Engineer: The target is an acetyltransferase from Bacillales.

Target sequence: MNNLFTIDCGDILLREFRIEDADAIYELTSQPEVYFFLPDWRSTKEQRLNWVTNYEIPDNKKFLLAVPNISGANYLKLGIILKETGEFIGFCNTGIKEELSEPNREVVYAISKQYSSRGYTTKAVKGLIKYLFENTEVELLNTVVLPHNLGSNKVIQKCGFRINGEIEIEDQTHYHYTLNKEDWKGKNNH

Starting minibinder: MTDEEKLLKILKVLKIDPSKNVPSQENLEAGFDLVEELGIDPEDVSVALNWIKDEDNPGVKAYLFLPDNDIDDPPSIFLPKEEFEELQQ

Modelled complex:
Amino acid sequence: MNNLFTIDCGDILLREFRIEDADAIYELTSQPEVYFFLPDWRSTKEQRLNWVTNYEIPDNKKFLLAVPNISGANYLKLGIILKETGEFIGFCNTGIKEELSEPNREVVYAISKQYSSRGYTTKAVKGLIKYLFENTEVELLNTVVLPHNLGSNKVIQKCGFRINGEIEIEDQTHYHYTLNKEDWKGKNNH
Amino acid sequence: MTDEEKLLKILKVLKIDPSKNVPSQENLEAGFDLVEELGIDPEDVSVALNWIKDEDNPGVKAYLFLPDNDIDDPPSIFLPKEEFEELQQ
């Protein structure tokens, strides 16, 4: 039986990428809102299939084998899957943000615009945060957000992150958000 | 109100600091409040800024991403540098 890693987030689940997701990831990352804020994800179809098949799937397996000690692991890239339909509607990932000083474990997400008004993004990000704090040695999570990206600022704030400075990346100033495990535990123990 | 008018109002409320190219946290919160007054969930609105450093016509191309607009054709405006800076004062 072939079981992919999943995180149950209610009406959505987070699931490892598989080869069949390449076209959906391509379509998602071709949306202007996604590629404007995440330009490194923009690709041709051929590049996307190559990245999913030869890098992202193998690196997801490496990450999962390293749990709970992920200090040497690169990234975990999960699709956001709508349970009702099986549709791939976005992604929710953790990685290392090289521009940040350690500890620099990052969370990044994107969702298709047609699903943005449903609360799915917040559920996905909260599910990944919970997984990381409960199953790994991670003590601090980071994200960087362009301040005029109002939606992402709002989602990240609702997930409990706080602005902890600013960072310039490729000549643009970003808010640097952090969430430490102790603060996350304080919200979830009552 | 047209989407371009909404975009201009959001930019004006953000009062982006010319030295940092970012709003203050207080102005970000005012942006959330404005968007709610317009009947839109703040989670569903984004502004993208593409800075044009062309020596002859510097400025910013701004985009507004709304829940109900065409995914591939977001509302946009171009503001020459002086007009953008005046809007932020």

All structures and outcomes here are computed predictions, and none is an experimental measurement.

How does the first candidate fare, with binder mutations Leu14 to Tyr and Asp44 to Leu?

Analyst: It underperforms the start in silico by a wide margin. In the first helix, Tyr14 keeps target Leu150 and adds His148. In a loop, Leu44 rests against target Ser116 and Ser117 but loses the aspartate's hydrogen bonds to Ser117 and, through the backbone, Lys113. Either mutation could be responsible, and neither is kept.

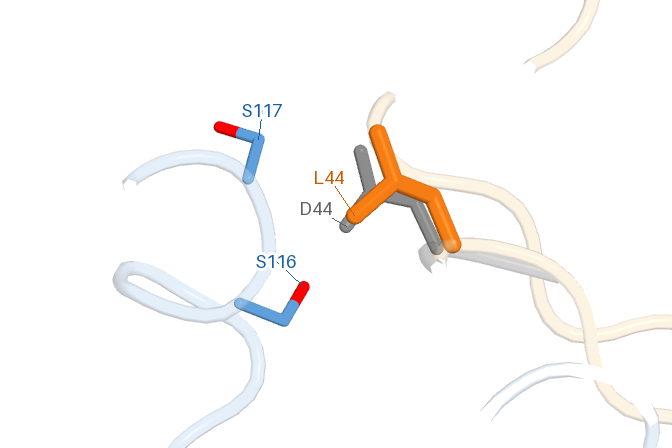
Binder Asp44 to Leu near target Ser116 and Ser117, with the old side chain gray, the new one orange and target residues blue. Here and below, any dashes link polar atoms that lie close in one sampled model; the description keeps to bonds found in a majority of the models.

Engineer: What about Pro23 to Ile in a loop, with Gln25 to Glu in the second helix?

Analyst: The calculation favors this pair, which becomes the best design so far. Ile23 retains target Pro147 and a backbone hydrogen bond to Tyr175, while its branched side chain also reaches His148. Glu25 lies against target Ile163, as glutamine does.

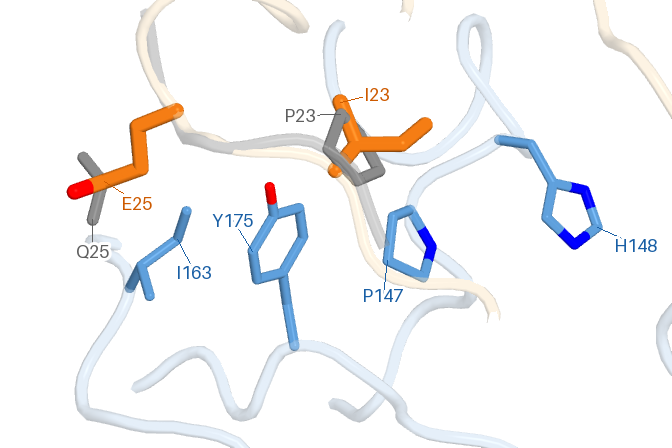
Binder Pro23 to Ile and Gln25 to Glu, with target Pro147, His148, Ile163 and Tyr175.

Engineer: Building on that, Ser46 to Phe in the first strand?

Analyst: It is strongly disfavored. Serine hydrogen-bonds to target Asn149 and the backbone of Gly151, whereas phenylalanine keeps only the contact with Phe37. Binder Val47 also loses its backbone pairing with target His148, suggesting that the bulky ring displaces the strand.

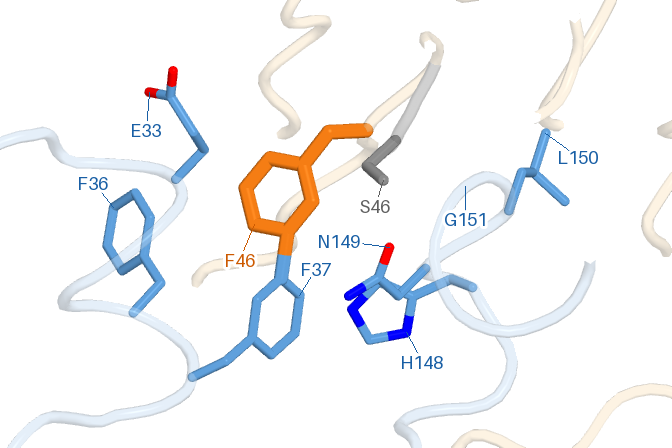
Binder Ser46 to Phe amid target Phe37, His148, Asn149 and Gly151.

Engineer: And the loop mutations Ile16 to Val and Asp44 to Gly?

Analyst: They come out about level with the best design so far and are not kept. Neither residue at 16 touches the target consistently. Gly44 hydrogen-bonds to target Lys113 and Ser117 through its backbone, so the aspartate side chain may be dispensable.

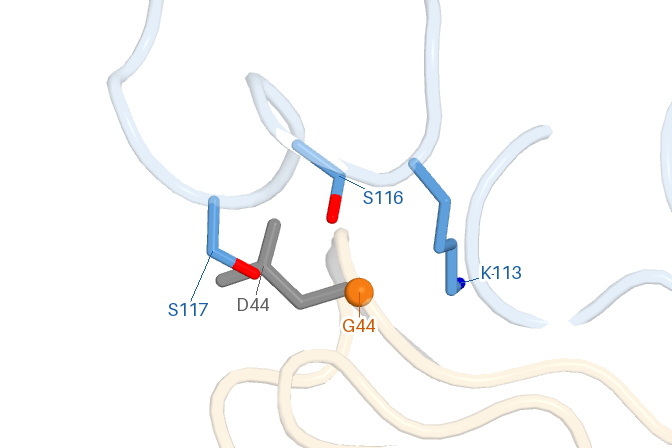
Binder Asp44 to Gly beside target Lys113, Ser116 and Ser117.

Engineer: What does reverting Glu25 to Gln do?

Analyst: The calculation has no real preference, so Glu25 stays. Both side chains meet target Ile163. This points to Ile23 as the source of the earlier gain.

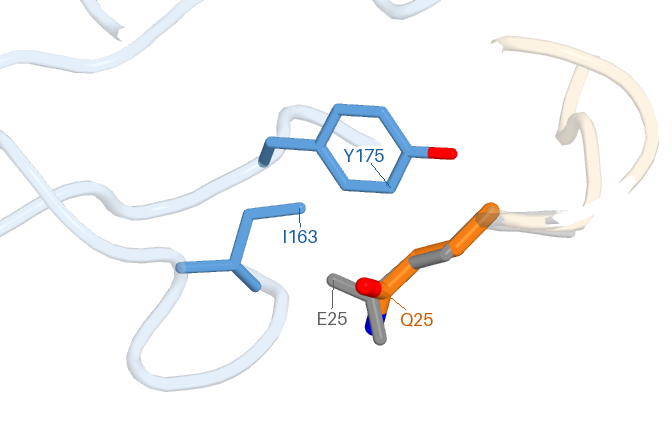
Binder Glu25 to Gln near target Ile163 and Tyr175.

Engineer: How about Asn21 to Gly, in the loop before the second helix?

Analyst: It outperforms the best design so far in silico and replaces it. Asparagine's hydrogen bond to target His148 disappears, and glycine only grazes Pro147, so the contacts don't explain the gain. Glycine might let the loop bend more comfortably.

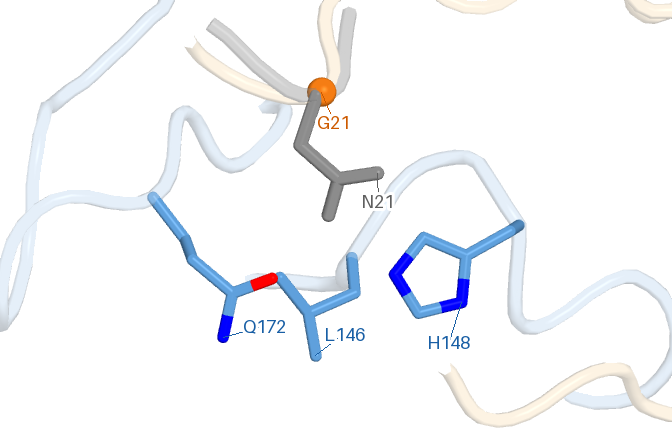
Binder Asn21 to Gly with target Leu146, His148 and Gln172.

Engineer: With Gly21 in place, what about Glu25 to Gln?

Analyst: The prediction is again essentially unchanged, and Glu25 remains. The contact with target Ile163 persists, so charge seems to matter little here.

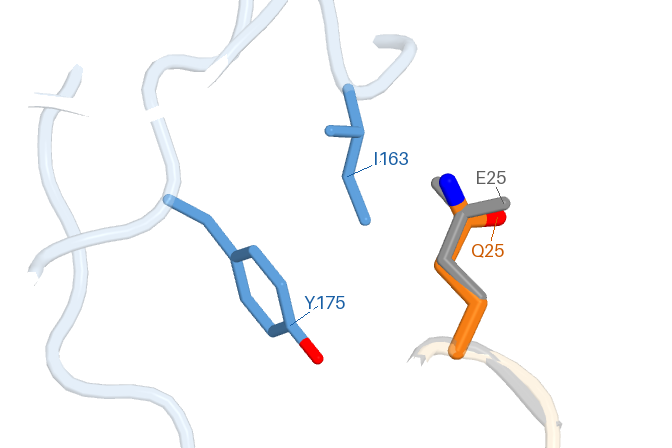
Binder Glu25 to Gln beside target Ile163 and Tyr175.

Engineer: Ser46 to Glu, with Phe65 to Glu in the second strand?

Analyst: The calculation heavily disfavors this candidate. Glu46 loses serine's hydrogen bond to target Asn149, and Glu65 loses the ring's contacts with Pro32 and Phe37. Both new acids sit against target Glu33. Repulsion and lost packing probably outweigh a new salt bridge from Glu65 to target Lys113.

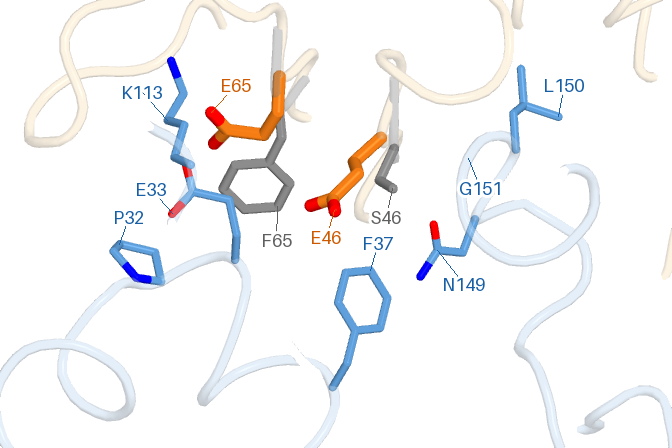
Binder Ser46 to Glu and Phe65 to Glu among target Pro32, Glu33, Phe37, Lys113 and Asn149.

Engineer: What happens with Glu25 to Asp and Ser46 to Asp?

Analyst: Together they underperform in silico. The shorter Asp25 scarcely reaches target Ile163, while Asp46 keeps Phe37 but loses the hydrogen bond to Asn149. That fits a preference for a small, neutral residue at 46, although the two effects can't be separated.

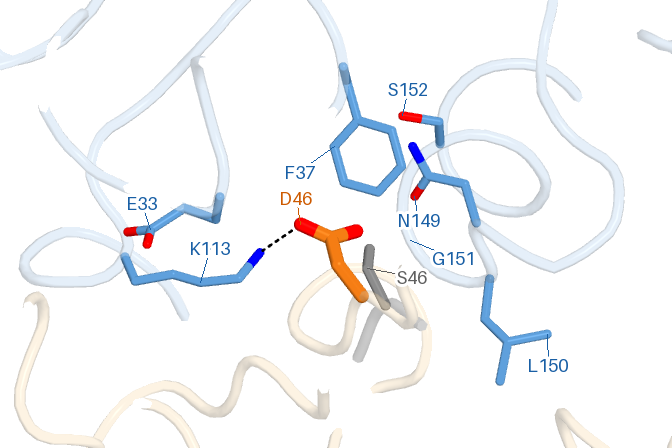
Binder Ser46 to Asp near target Glu33, Phe37 and Asn149.

Engineer: And Ile10 to Glu in the first helix, with Phe65 to Glu?

Analyst: This pair is sharply disfavored, and the prediction cannot place the binder reliably. Beforehand, Ile10 brushes target Leu150 and Phe65 covers Pro32, Glu33 and Phe37. Charging two hydrophobic positions may disturb the fold or the interface, but the new contacts are unknown.

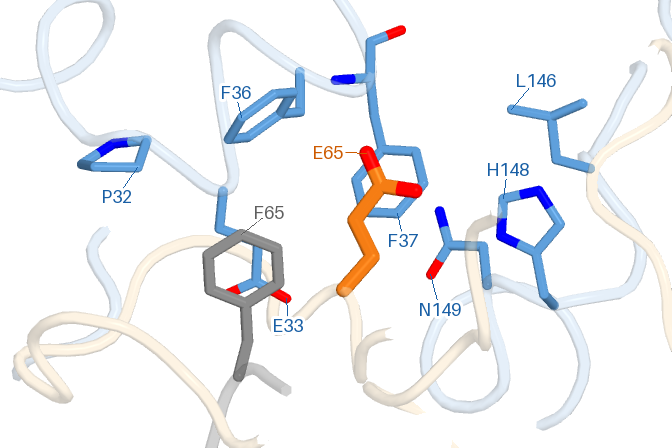
Binder Phe65 to Glu, overlaid on the earlier design's pose, near target Pro32, Glu33, Phe36 and Phe37.

Engineer: Leu28 to Phe, in the second helix?

Analyst: It underperforms in silico. The ring keeps leucine's contacts with target Asn153 and Tyr175 and adds Pro147 and Leu150. However, binder Ile23, Glu25 and Phe32 lose target His148, Ile163 and Asn153, respectively. The extra bulk appears to push its neighbors away.

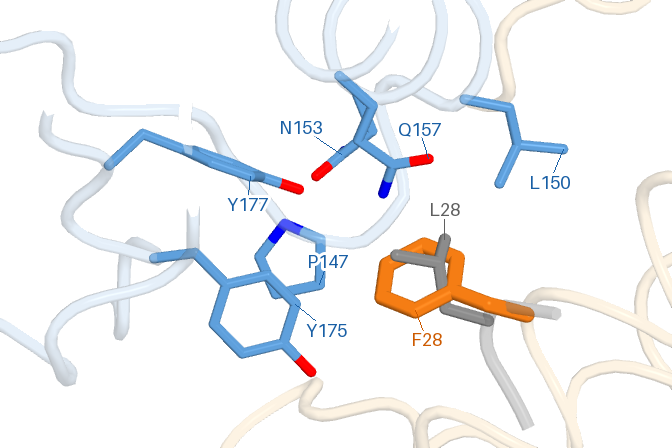
Binder Leu28 to Phe among target Pro147, Leu150, Asn153 and Tyr175.

Engineer: What about Phe32 to Ala in that helix, with Tyr63 to Phe in the second strand?

Analyst: The calculation disfavors them by a large margin. Phe32 spans target Leu150, Asn153 and Lys154, whereas alanine hardly reaches Lys154. Phe63 gains a contact with target Phe36 that tyrosine doesn't hold steadily here. Lost helix packing is a plausible cause, though this candidate doesn't isolate it.

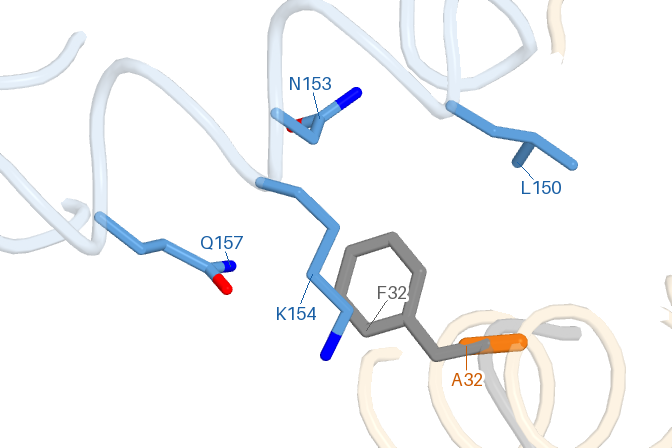
Binder Phe32 to Ala facing target Leu150, Asn153, Lys154 and Gln157.

Engineer: Leu49 to Gln, in the first strand?

Analyst: It underperforms severely in silico. Both residues contact target His148, but the surroundings shift: binder Leu14 and Ile16 now meet that histidine, and Ile23 leaves it. A polar amide may suit the ring less well than leucine's nonpolar surface.

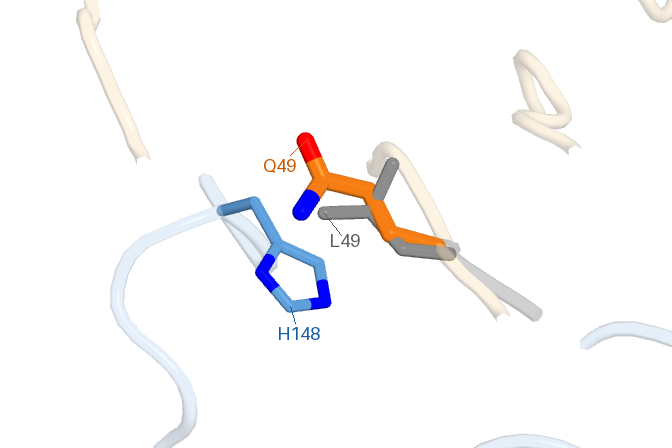
Binder Leu49 to Gln beside target His148.

Engineer: How do Ala48 to Gly, in the same strand, and Phe65 to Arg fare?

Analyst: They are strongly disfavored. Gly48 loses alanine's packing against target Phe36 and Phe37 and merely skims His148. Arg65 forms a salt bridge with target Glu33 and touches Lys113, but leaves Pro32 and Phe37. Pairing charges apparently fails to make up for uncovering this hydrophobic patch.

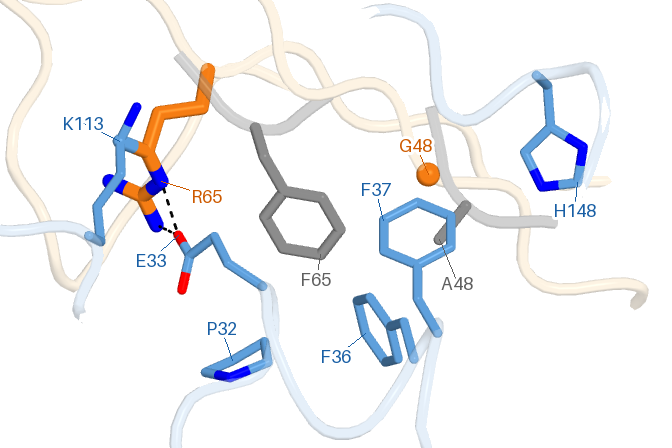
Binder Ala48 to Gly and Phe65 to Arg, with target Glu33, Phe36, Phe37 and Lys113.

Engineer: And Ala48 to Ile with Phe65 to Ile?

Analyst: That candidate also greatly underperforms in silico. Ile48 still meets target Phe36 and Phe37, but Ile65 retains only Glu33, and binder Ser46 loses its packing against target Asn149. Hydrophobicity alone seems insufficient, and shape probably matters at one or both positions.

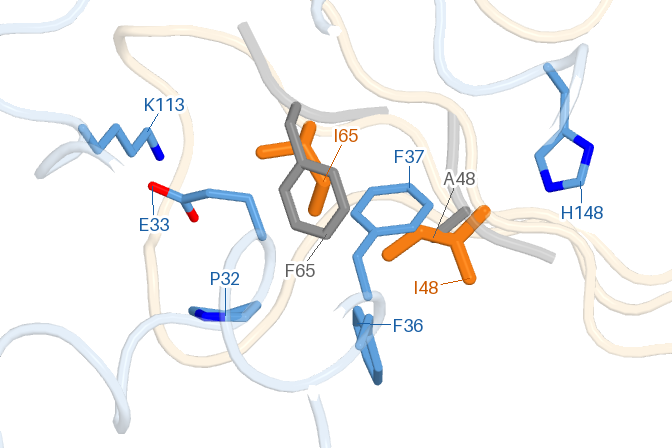
Binder Ala48 to Ile and Phe65 to Ile, with target Pro32, Glu33, Phe36 and Phe37.

Engineer: What about Val22 to Gly and Ile40 to Tyr, both in loops?

Analyst: Favored by the calculation, this becomes the best design so far. Valine's contact with target Thr173 fades to a light touch, and neither residue at 40 steadily engages the target. The contacts don't reveal why it improves or which mutation helps.

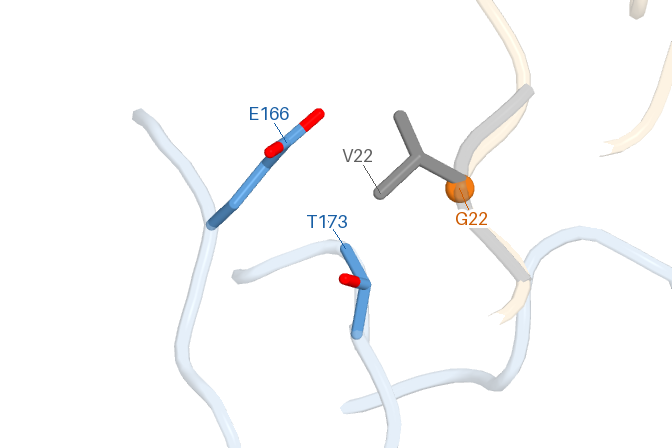
Binder Val22 to Gly near target Glu166 and Thr173.

Engineer: From there, Phe32 to Asp?

Analyst: It underperforms in silico. Aspartate gains a salt bridge with target Lys154 but gives up Leu150, Asn153 and Gln157. Broad coverage of this target helix appears more valuable than the charge pair.

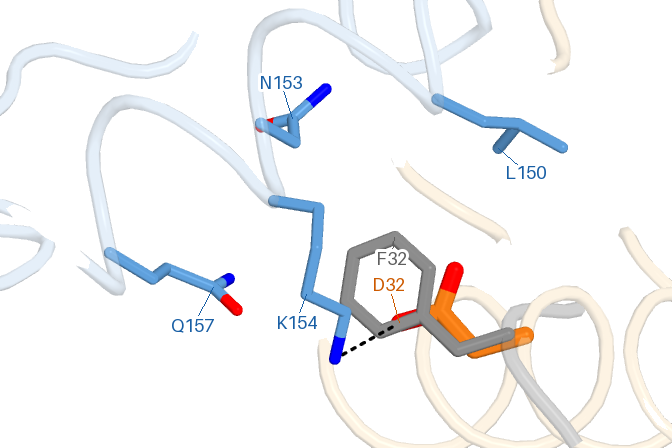
Binder Phe32 to Asp facing target Leu150, Asn153, Lys154 and Gln157.

Engineer: Which design is best overall?

Analyst: The one carrying Asn21 to Gly, Val22 to Gly, Pro23 to Ile, Gln25 to Glu and Ile40 to Tyr. It far outperforms the start in silico, and its interface is predicted with confidence.

Final sequence: MTDEEKLLKILKVLKIDPSKGGISEENLEAGFDLVEELGYDPEDVSVALNWIKDEDNPGVKAYLFLPDNDIDDPPSIFLPKEEFEELQQ

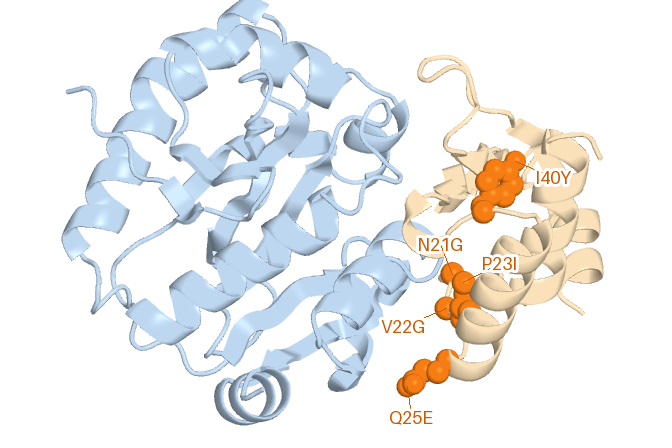
The whole final complex, with the target pale blue, the binder pale orange and side chains that differ from the start as orange spheres.

Engineer: What does this target want from a binder?

Analyst: The predictions favor well-fitted nonpolar side chains around a hydrogen-bonded strand. Binder Val45 and Val47 pair backbones with target Gly151 and His148. Between them, a small, neutral serine at 46 bonds to target Asn149 and is preferred over phenylalanine, and probably over acids.

Binder Ala48 and Phe65 cover the patch around target Phe36 and Phe37. A small residue and an aromatic ring seem to suit it, though that evidence comes from paired mutations. Along the target helix from Leu150 to Gln157, the calculation prefers a broad ring at binder position 32 and the more modest leucine at 28. Beside target His148, it favors aliphatic Leu49 and, by inference, Ile23.

There is more freedom elsewhere in the binder. Position 25 accepts Glu or Gln, and glycine is favored at 21, as well as at 22 in company with Tyr40. The predictions argue against crowding 28 or 46, putting a polar amide at 49, placing acids next to target Glu33, and trading aromatic packing for a salt bridge.